# A minibinder against bacterial acylphosphatase

The binder covers a surface of bacterial acylphosphatase made up of a glycine-rich loop, the helix that follows it, and the strand and tail at the C-terminus. All structures and binding effects described here come from computation, not measurement.

Target sequence: MSRKRLHIYGQVQGVGFRYYMRQRAGSLQLGGWVRNCPDGSVEAVVDGPDEAVESLVAWARGGPSGAGVETVQVKDDASDEALTGFRITSA

Starting binder, 94 residues: SEEEEEEEEIEELIRVMELFDDHEMLEILKDILREMIKKGLSPEKFAERLLKKFSEKYPDKKKEKKKLKRLLKKAIKEVKKEEEEKEEEEEEEQ

Computed backbone of the complex, before any changes:
């Protein structure tokens, strides 16, 4: 089990990034959330089995077709609140 | 601006909505509408704008528009019920 915080930079808003991430996280049974940030980036917290979290992070480095991902910063997330299900949220 | 963010959300949804089944789309719409309500924005006006933009981009997809309208009505109803129940719980705890 691991919990990671992602900051995703590039041409990543307006291309369905949040929706595809929600779909993929759901199929991997991951908890967490994803949001568009005011600076044009996408931020997410992803929680679950280590292999599933790594799979989602690897996907995020390429993003959906049409995204131009430049950088994905990945850090351990210190929060310990329960994250059941994966949802899109706001800033 | 909030209007610009809402328009960007609508355009993004229209580009990708065919990739999701009805249940997935319903849950996505509910997430968006919850955020609209938190910001004090009208879920009904969002639904009207989304349907208008869908018709402009896909004038020949009338069956899909009917489905989208049904999903929007359901999502609005469910989210408003959730907010009413939340408010009742907060009042009872006070």
């Amino acid at each position: 089990m691991s919990r990671k915080r992602l900051h995703i930079y590039g041409q990543v808003q307006g291309v369905g990034f949040r929706y595809y991430m929600r779909q993929r996280a759901g199929s991997l049974q991951l908890g967490g959330w994803v949001r568009n940030c005011p600076d044009g980036s996408v931020e997410a917290v992803v929680d679950g089995p280590d292999e599933a979290v790594e799979s989602l992070v690897a996907w995020a480095r390429g993003g959906p077709s049409g995204a131009g991902v430049e950088t994905v910063q990945v850090k351990d997330d210190a929060s310990d609140e329960a994250l059941t299900g994966f949802r899109i949220t706001s800033a | 601006s909030e209007e610009e963010e809402e328009e960007e959300e609508i355009e993004e949804l229209i580009r990708v909505m065919e990739l999701f089944d009805d249940h997935e789309m319903l849950e996505i719409l509910k997430d968006i509408l919850r955020e609209m309500i938190k910001k004090g924005l009208s879920p009904e006006k969002f639904a009207e704008r989304l349907l208008k933009k869908f018709s402009e981009k896909y004038p020949d997809k009338k069956k899909e528009k009917k489905k989208l309208k049904r999903l929007l009505k359901k999502a609005i109803k469910e989210v408003k019920k959730e907010e009413e129940e939340k408010e009742e719980e907060e009042e009872e705890e006070q």

Each design alters the working design, the best binder so far, which is initially the starting sequence.

## 1. Positions 20, 31 and 32

For the binder carrying phenylalanine 20 to tyrosine, aspartate 31 to asparagine and isoleucine 32 to phenylalanine, predicted association is disfavored relative to the working design. Originally, binder Phe20 rests against target Tyr19, binder Ile32 grazes that ring, and binder Asp31 meets target Ile88. The variant cannot be placed reliably on the target, so no single replacement can be blamed.

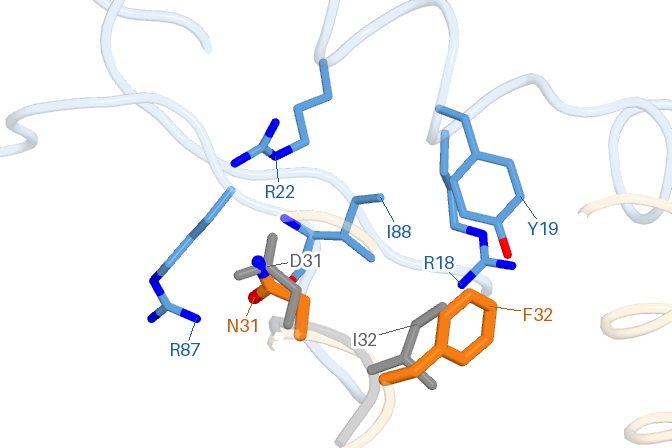
Aspartate 31 to asparagine and isoleucine 32 to phenylalanine, overlaid on the earlier pose near target Tyr19, Arg22 and Ile88, with old side chains gray, new ones orange and target residues blue. Throughout, dashed lines are the polar contacts of just the one model drawn; the text goes by what most predictions agree on, which may be fewer bonds.

## 2. Positions 17, 35 and 84

Together, methionine 17 to glutamine, glutamate 35 to methionine and glutamate 84 to lysine seem highly favorable to predicted binding. Binder Glu35 touches and hydrogen-bonds to target Ser90, whereas Met35 lies along target Ile88, Thr89 and Ser90. The pose shifts, bringing binder Glu24 against target Gln23 and binder Asp31 against target Arg22 and Arg87.

A flexible, nonpolar side chain may suit the target's tail better than a carboxylate. Binder positions 17 and 84 make no lasting contact but could contribute indirectly. All three replacements enter the working design.

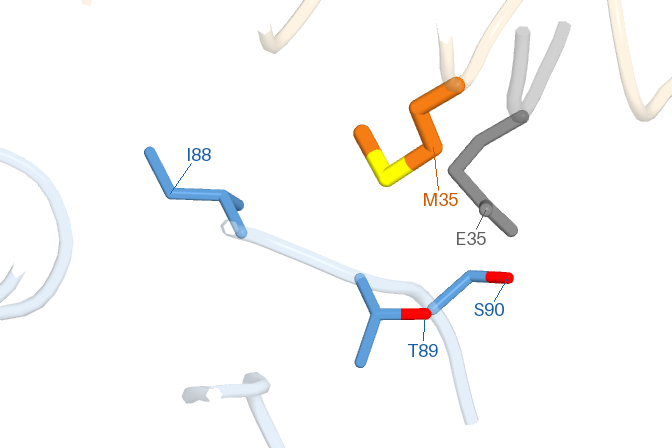
Glutamate 35 to methionine, with target Ile88, Thr89 and Ser90.

## 3. Position 32

With isoleucine 32 to valine introduced, computed affinity rises sharply. Either side chain only brushes target Tyr19, so the contacts do not explain the gain. The smaller residue may let the binder's helices settle differently. Val32 is carried forward.

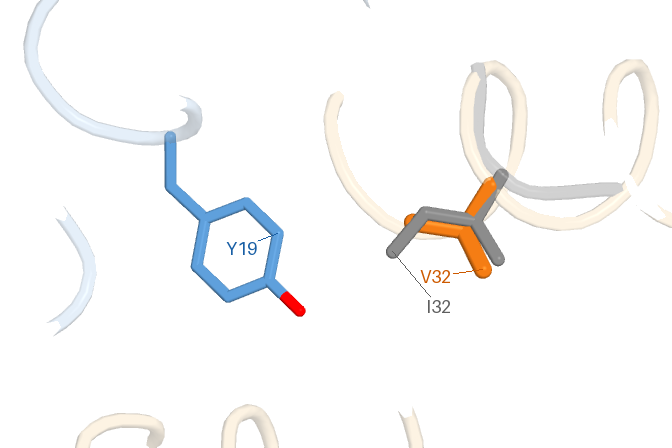
Isoleucine 32 to valine, with target Tyr19.

## 4. Positions 24 and 74

For the binder carrying glutamate 24 to aspartate and lysine 74 to glutamine, modelled association is favored over the working design. Binder Asp24 stays against target Gln23 and adds a hydrogen bond to it, perhaps because the shorter side chain positions its carboxylate better. Binder position 74 has no steady partner before or after, though its share is not isolated. Both replacements are kept.

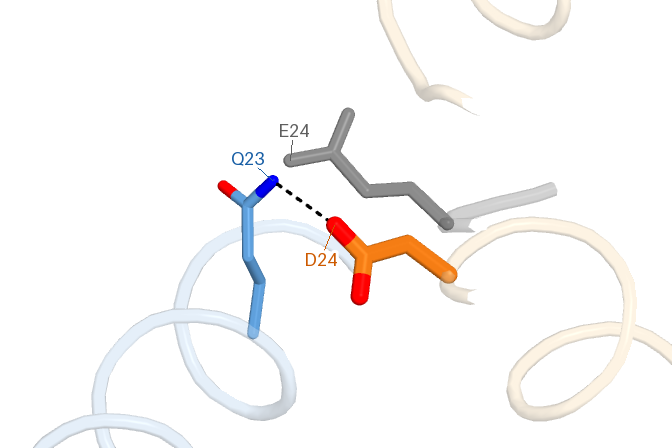
Glutamate 24 to aspartate, with target Gln23.

## 5. Position 60

Aspartate 60 to histidine appears inconsequential for predicted binding. Neither residue in this binder loop engages the target consistently, and the working design keeps aspartate.

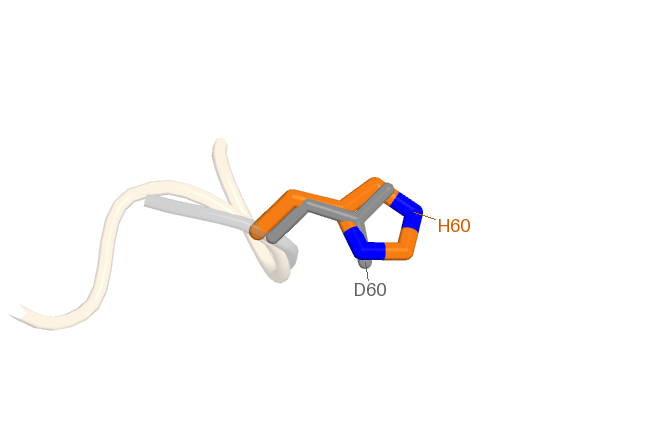
Aspartate 60 to histidine, with no target residue near enough to draw.

## 6. Positions 9 and 21

With glutamate 9 to proline and aspartate 21 to lysine introduced, predicted affinity falls steeply. In the working design, Glu9 forms a salt bridge with target Arg18 and a hydrogen bond with target Tyr19, while binder Asp21 has no regular target contact. The variant's placement is uncertain. Proline removes the charge and may distort the first helix, but the charge reversal at 21 could also matter.

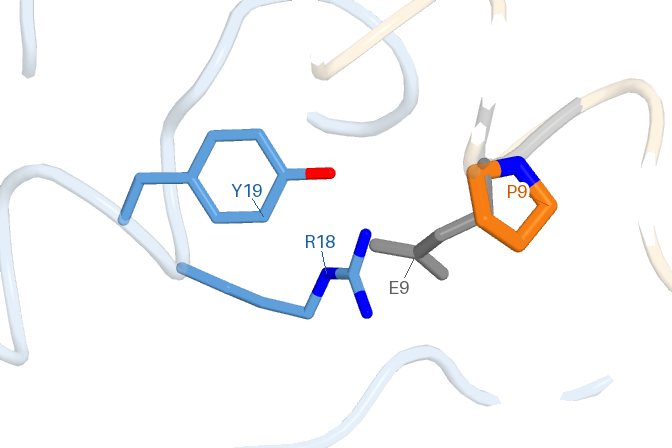
Glutamate 9 to proline, overlaid on the earlier pose beside target Arg18 and Tyr19.

## 7. Position 9

For the binder carrying glutamate 9 to tyrosine, computed association is strongly disfavored. Binder Tyr9 lies against target Arg18 and hydrogen-bonds to it, but the salt bridge and the bond to target Tyr19 disappear. Binder Val16 also loses target Gly16, and binder Asp31 no longer packs against target Ile88. A neutral hydrogen bond appears to be a poor substitute for the charge pair.

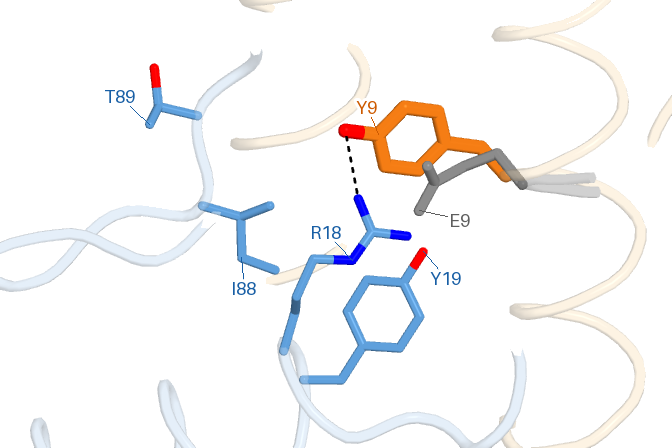
Glutamate 9 to tyrosine, with target Arg18, Tyr19, Ile88 and Thr89.

## 8. Position 9

Glutamate 9 to leucine seems very unfavorable to predicted binding, and no dependable bound arrangement emerges. Leucine suits helices but can neither pair with target Arg18 nor hydrogen-bond through its side chain to target Tyr19. This suggests that the position needs its carboxylate as well as a helical backbone.

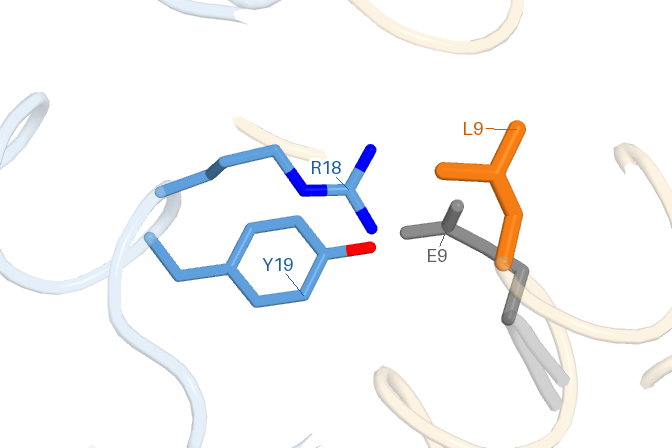
Glutamate 9 to leucine, with target Arg18 and Tyr19.

## 9. Positions 9, 12 and 20

With glutamate 9 to histidine, glutamate 12 to glutamine and phenylalanine 20 to proline introduced, expected affinity drops sharply. In the working design, Glu12 joins Glu9 in pairing with target Arg18 and hydrogen-bonds to the backbone of target Val15 and Gly16. Binder Phe20 nestles against target Tyr19, Tyr20 and Gln23. The variant lacks both charges and the aromatic ring and has no trustworthy pose, so these losses cannot be weighed separately.

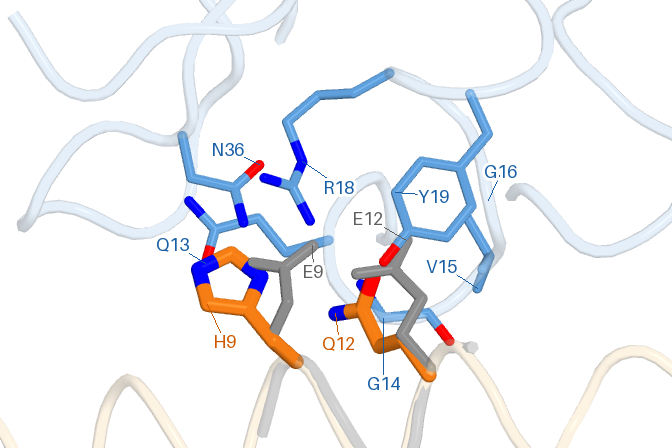
Glutamate 9 to histidine and glutamate 12 to glutamine, overlaid on the earlier pose near target Val15, Gly16, Arg18 and Tyr19.

## 10. Position 31

For the binder carrying aspartate 31 to asparagine, predicted association is far less favorable than for the working design. Binder Asp31 sits against target Arg22, Arg87 and Ile88, with a salt bridge to Arg22 and a hydrogen bond to the Ile88 backbone. Asparagine is similar in size, yet the variant finds no convincing placement, which points to the negative charge as the likely requirement.

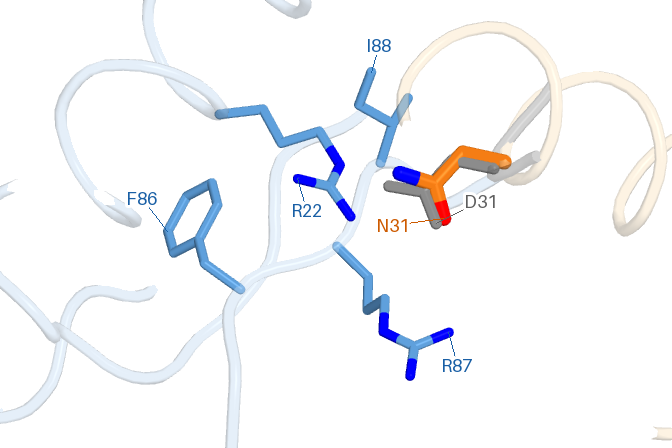
Aspartate 31 to asparagine, overlaid on the earlier pose near target Arg22, Arg87 and Ile88.

## 11. Positions 12, 24 and 31

Combining glutamate 12 to alanine, aspartate 24 to proline and aspartate 31 to asparagine appears highly unfavorable to modelled binding. The carboxylates facing target Arg18, Gln23 and Arg22 are all removed, and the new contacts cannot be assigned. Binder Asn31 is already very costly alone in design 10, so little can be inferred about the other two.

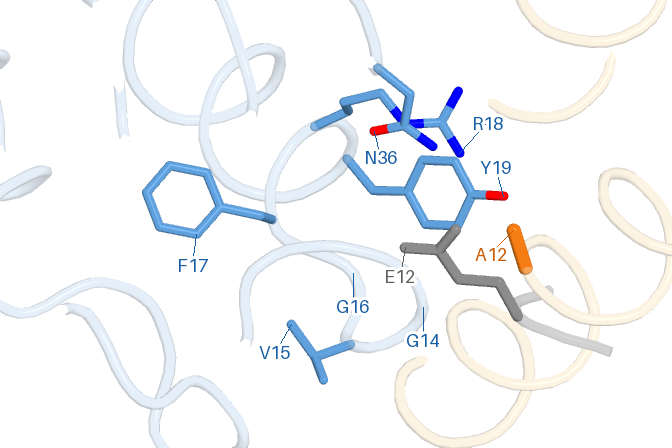
Glutamate 12 to alanine, overlaid on the earlier pose near target Gly14, Val15, Gly16 and Arg18.

## 12. Positions 8 and 38

With glutamate 8 to lysine and lysine 38 to glutamate introduced, computed affinity holds about steady. Neither original residue has a persistent target contact. Binder Glu38 gains a hydrogen bond to target Ser90, while Lys8 stays unengaged. A bond at the rim may do little more than replace one to water. Neither replacement is kept.

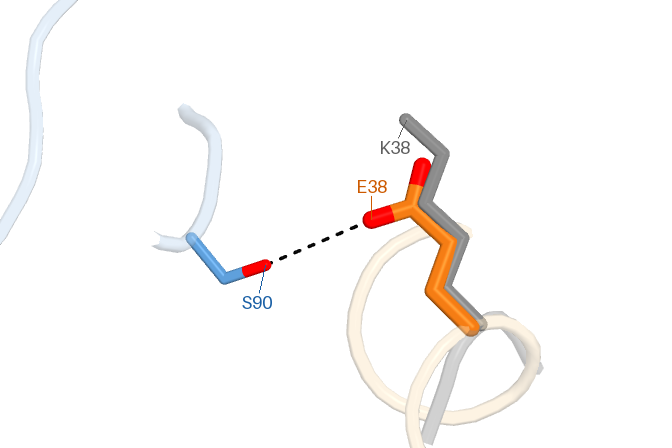
Lysine 38 to glutamate, with target Ser90.

## 13. Positions 12 and 34

For the binder carrying glutamate 12 to aspartate and arginine 34 to glutamate, predicted association is heavily disfavored. Binder Asp12 still pairs with target Arg18 and touches Tyr19, but loses the target loop from Gly14 to Gly16. Binder Arg34 sits near the like charges of target Arg22 and Arg87, whereas Glu34 forms a salt bridge with Arg87. Binder Val16 and Met35 lose target Gly16 and Ile88, respectively. The shorter reach at 12 plausibly outweighs the new bridge, though neither replacement is tested alone.

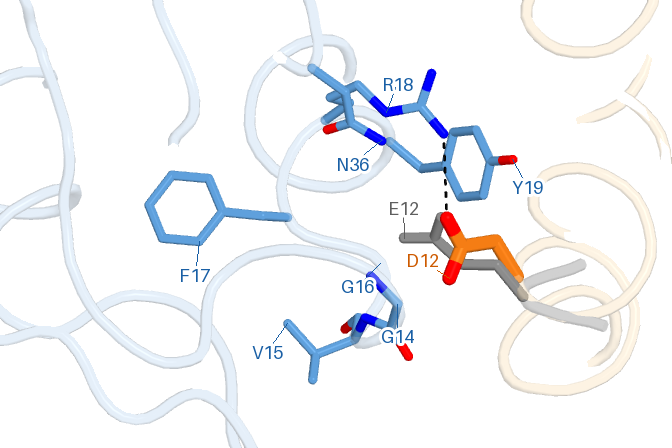
Glutamate 12 to aspartate, with target Gly14, Val15, Gly16, Arg18 and Tyr19.

## 14. Position 20

Phenylalanine 20 to isoleucine seems unfavorable to computed binding. The ring spans target Tyr19, Tyr20 and Gln23, while isoleucine reaches only Tyr20. Binder Val16 trades target Gly16 for target Tyr20, binder Ile28 meets target Ile88, and binder Glu9 adds a backbone hydrogen bond with target Tyr19. These adjustments apparently do not make up for the broad aromatic face.

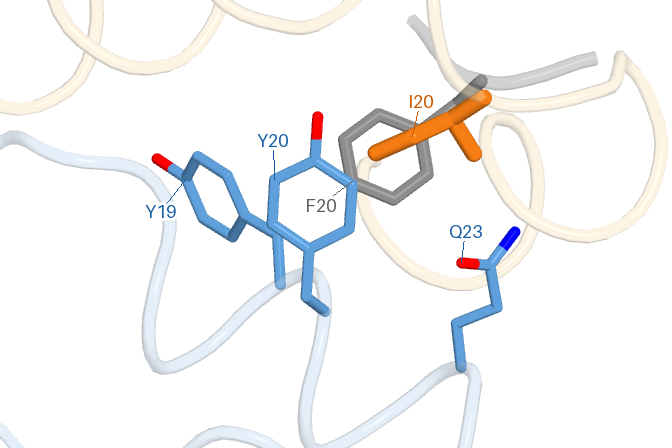
Phenylalanine 20 to isoleucine, with target Tyr19, Tyr20 and Gln23.

## 15. Position 34

With arginine 34 to glutamine introduced, predicted affinity is essentially unchanged. Binder Gln34 removes the positive charge near target Arg22 and Arg87 and makes no lasting contact of its own. That repulsion probably costs little, and the working design retains Arg34.

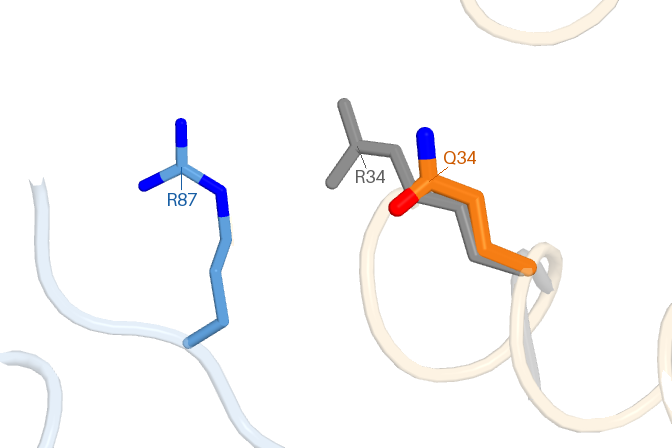
Arginine 34 to glutamine, with target Arg87.

## 16. Positions 12 and 34

For the binder carrying glutamate 12 to alanine and arginine 34 to isoleucine, modelled association is strongly disfavored. Binder Ala12 still touches target Gly14 and Tyr19 but lacks the salt bridge to Arg18 and the hydrogen bonds to the loop. Binder Val16 loses target Gly16, and binder Ile34 has no steady partner. Since losing Arg34 is tolerated in design 15, position 12 is the likelier cause.

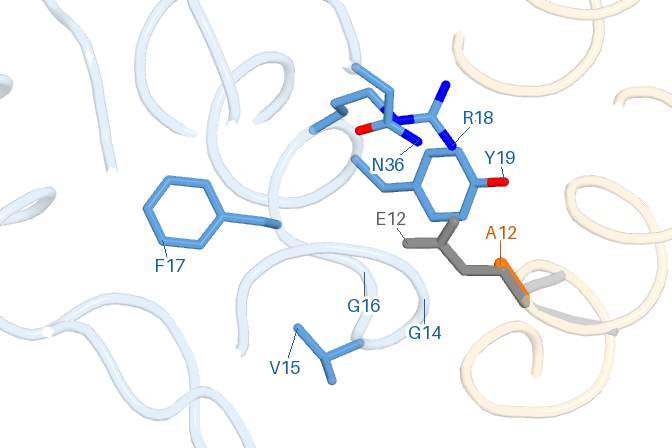
Glutamate 12 to alanine, with target Gly14, Val15, Gly16, Arg18 and Tyr19.

## What the target wants from a binder

Design 4 is the best overall and is predicted to bind far better than the start. It accumulates Gln17, Asp24, Val32, Met35, Gln74 and Lys84.

Final sequence: SEEEEEEEEIEELIRVQELFDDHDMLEILKDVLRMMIKKGLSPEKFAERLLKKFSEKYPDKKKEKKKLKRLLKQAIKEVKKEEKEKEEEEEEEQ

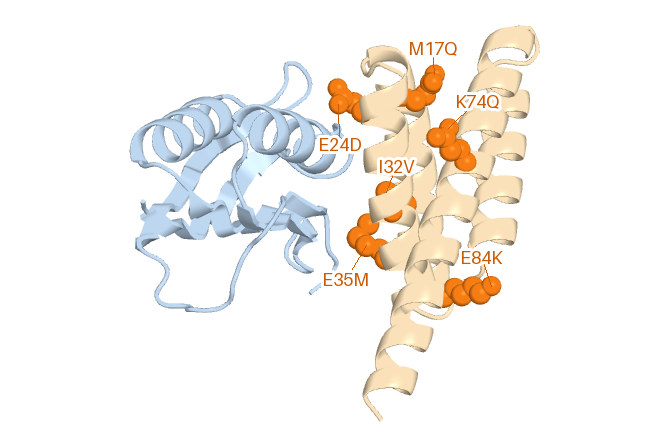
The final complex, with the target pale blue, the binder pale orange and side chains that differ from the start as orange spheres.

The predictions favor three precisely placed binder carboxylates: Glu9 facing target Arg18, Glu12 reaching both that arginine and the backbone of the glycine-rich loop, and Asp31 linking target Arg22 to the Ile88 backbone.

Alongside them, the favored interface surrounds target Tyr19 with nonpolar binder residues Leu13, Val16, Phe20 and Ile28, with phenylalanine preferred over isoleucine at 20. Nearby, valine is preferred over isoleucine at 32. Binder Met35 along the target's tail and Asp24 beside target Gln23 also look useful, although each arrives with other replacements.

The predictions argue against neutralizing the three central carboxylates, against trading the ring at 20 for a branched side chain and, less certainly, against shortening Glu12. The replacements tried at binder positions 8, 38 and 60, and removal of the positive charge at 34, bring no predicted gain.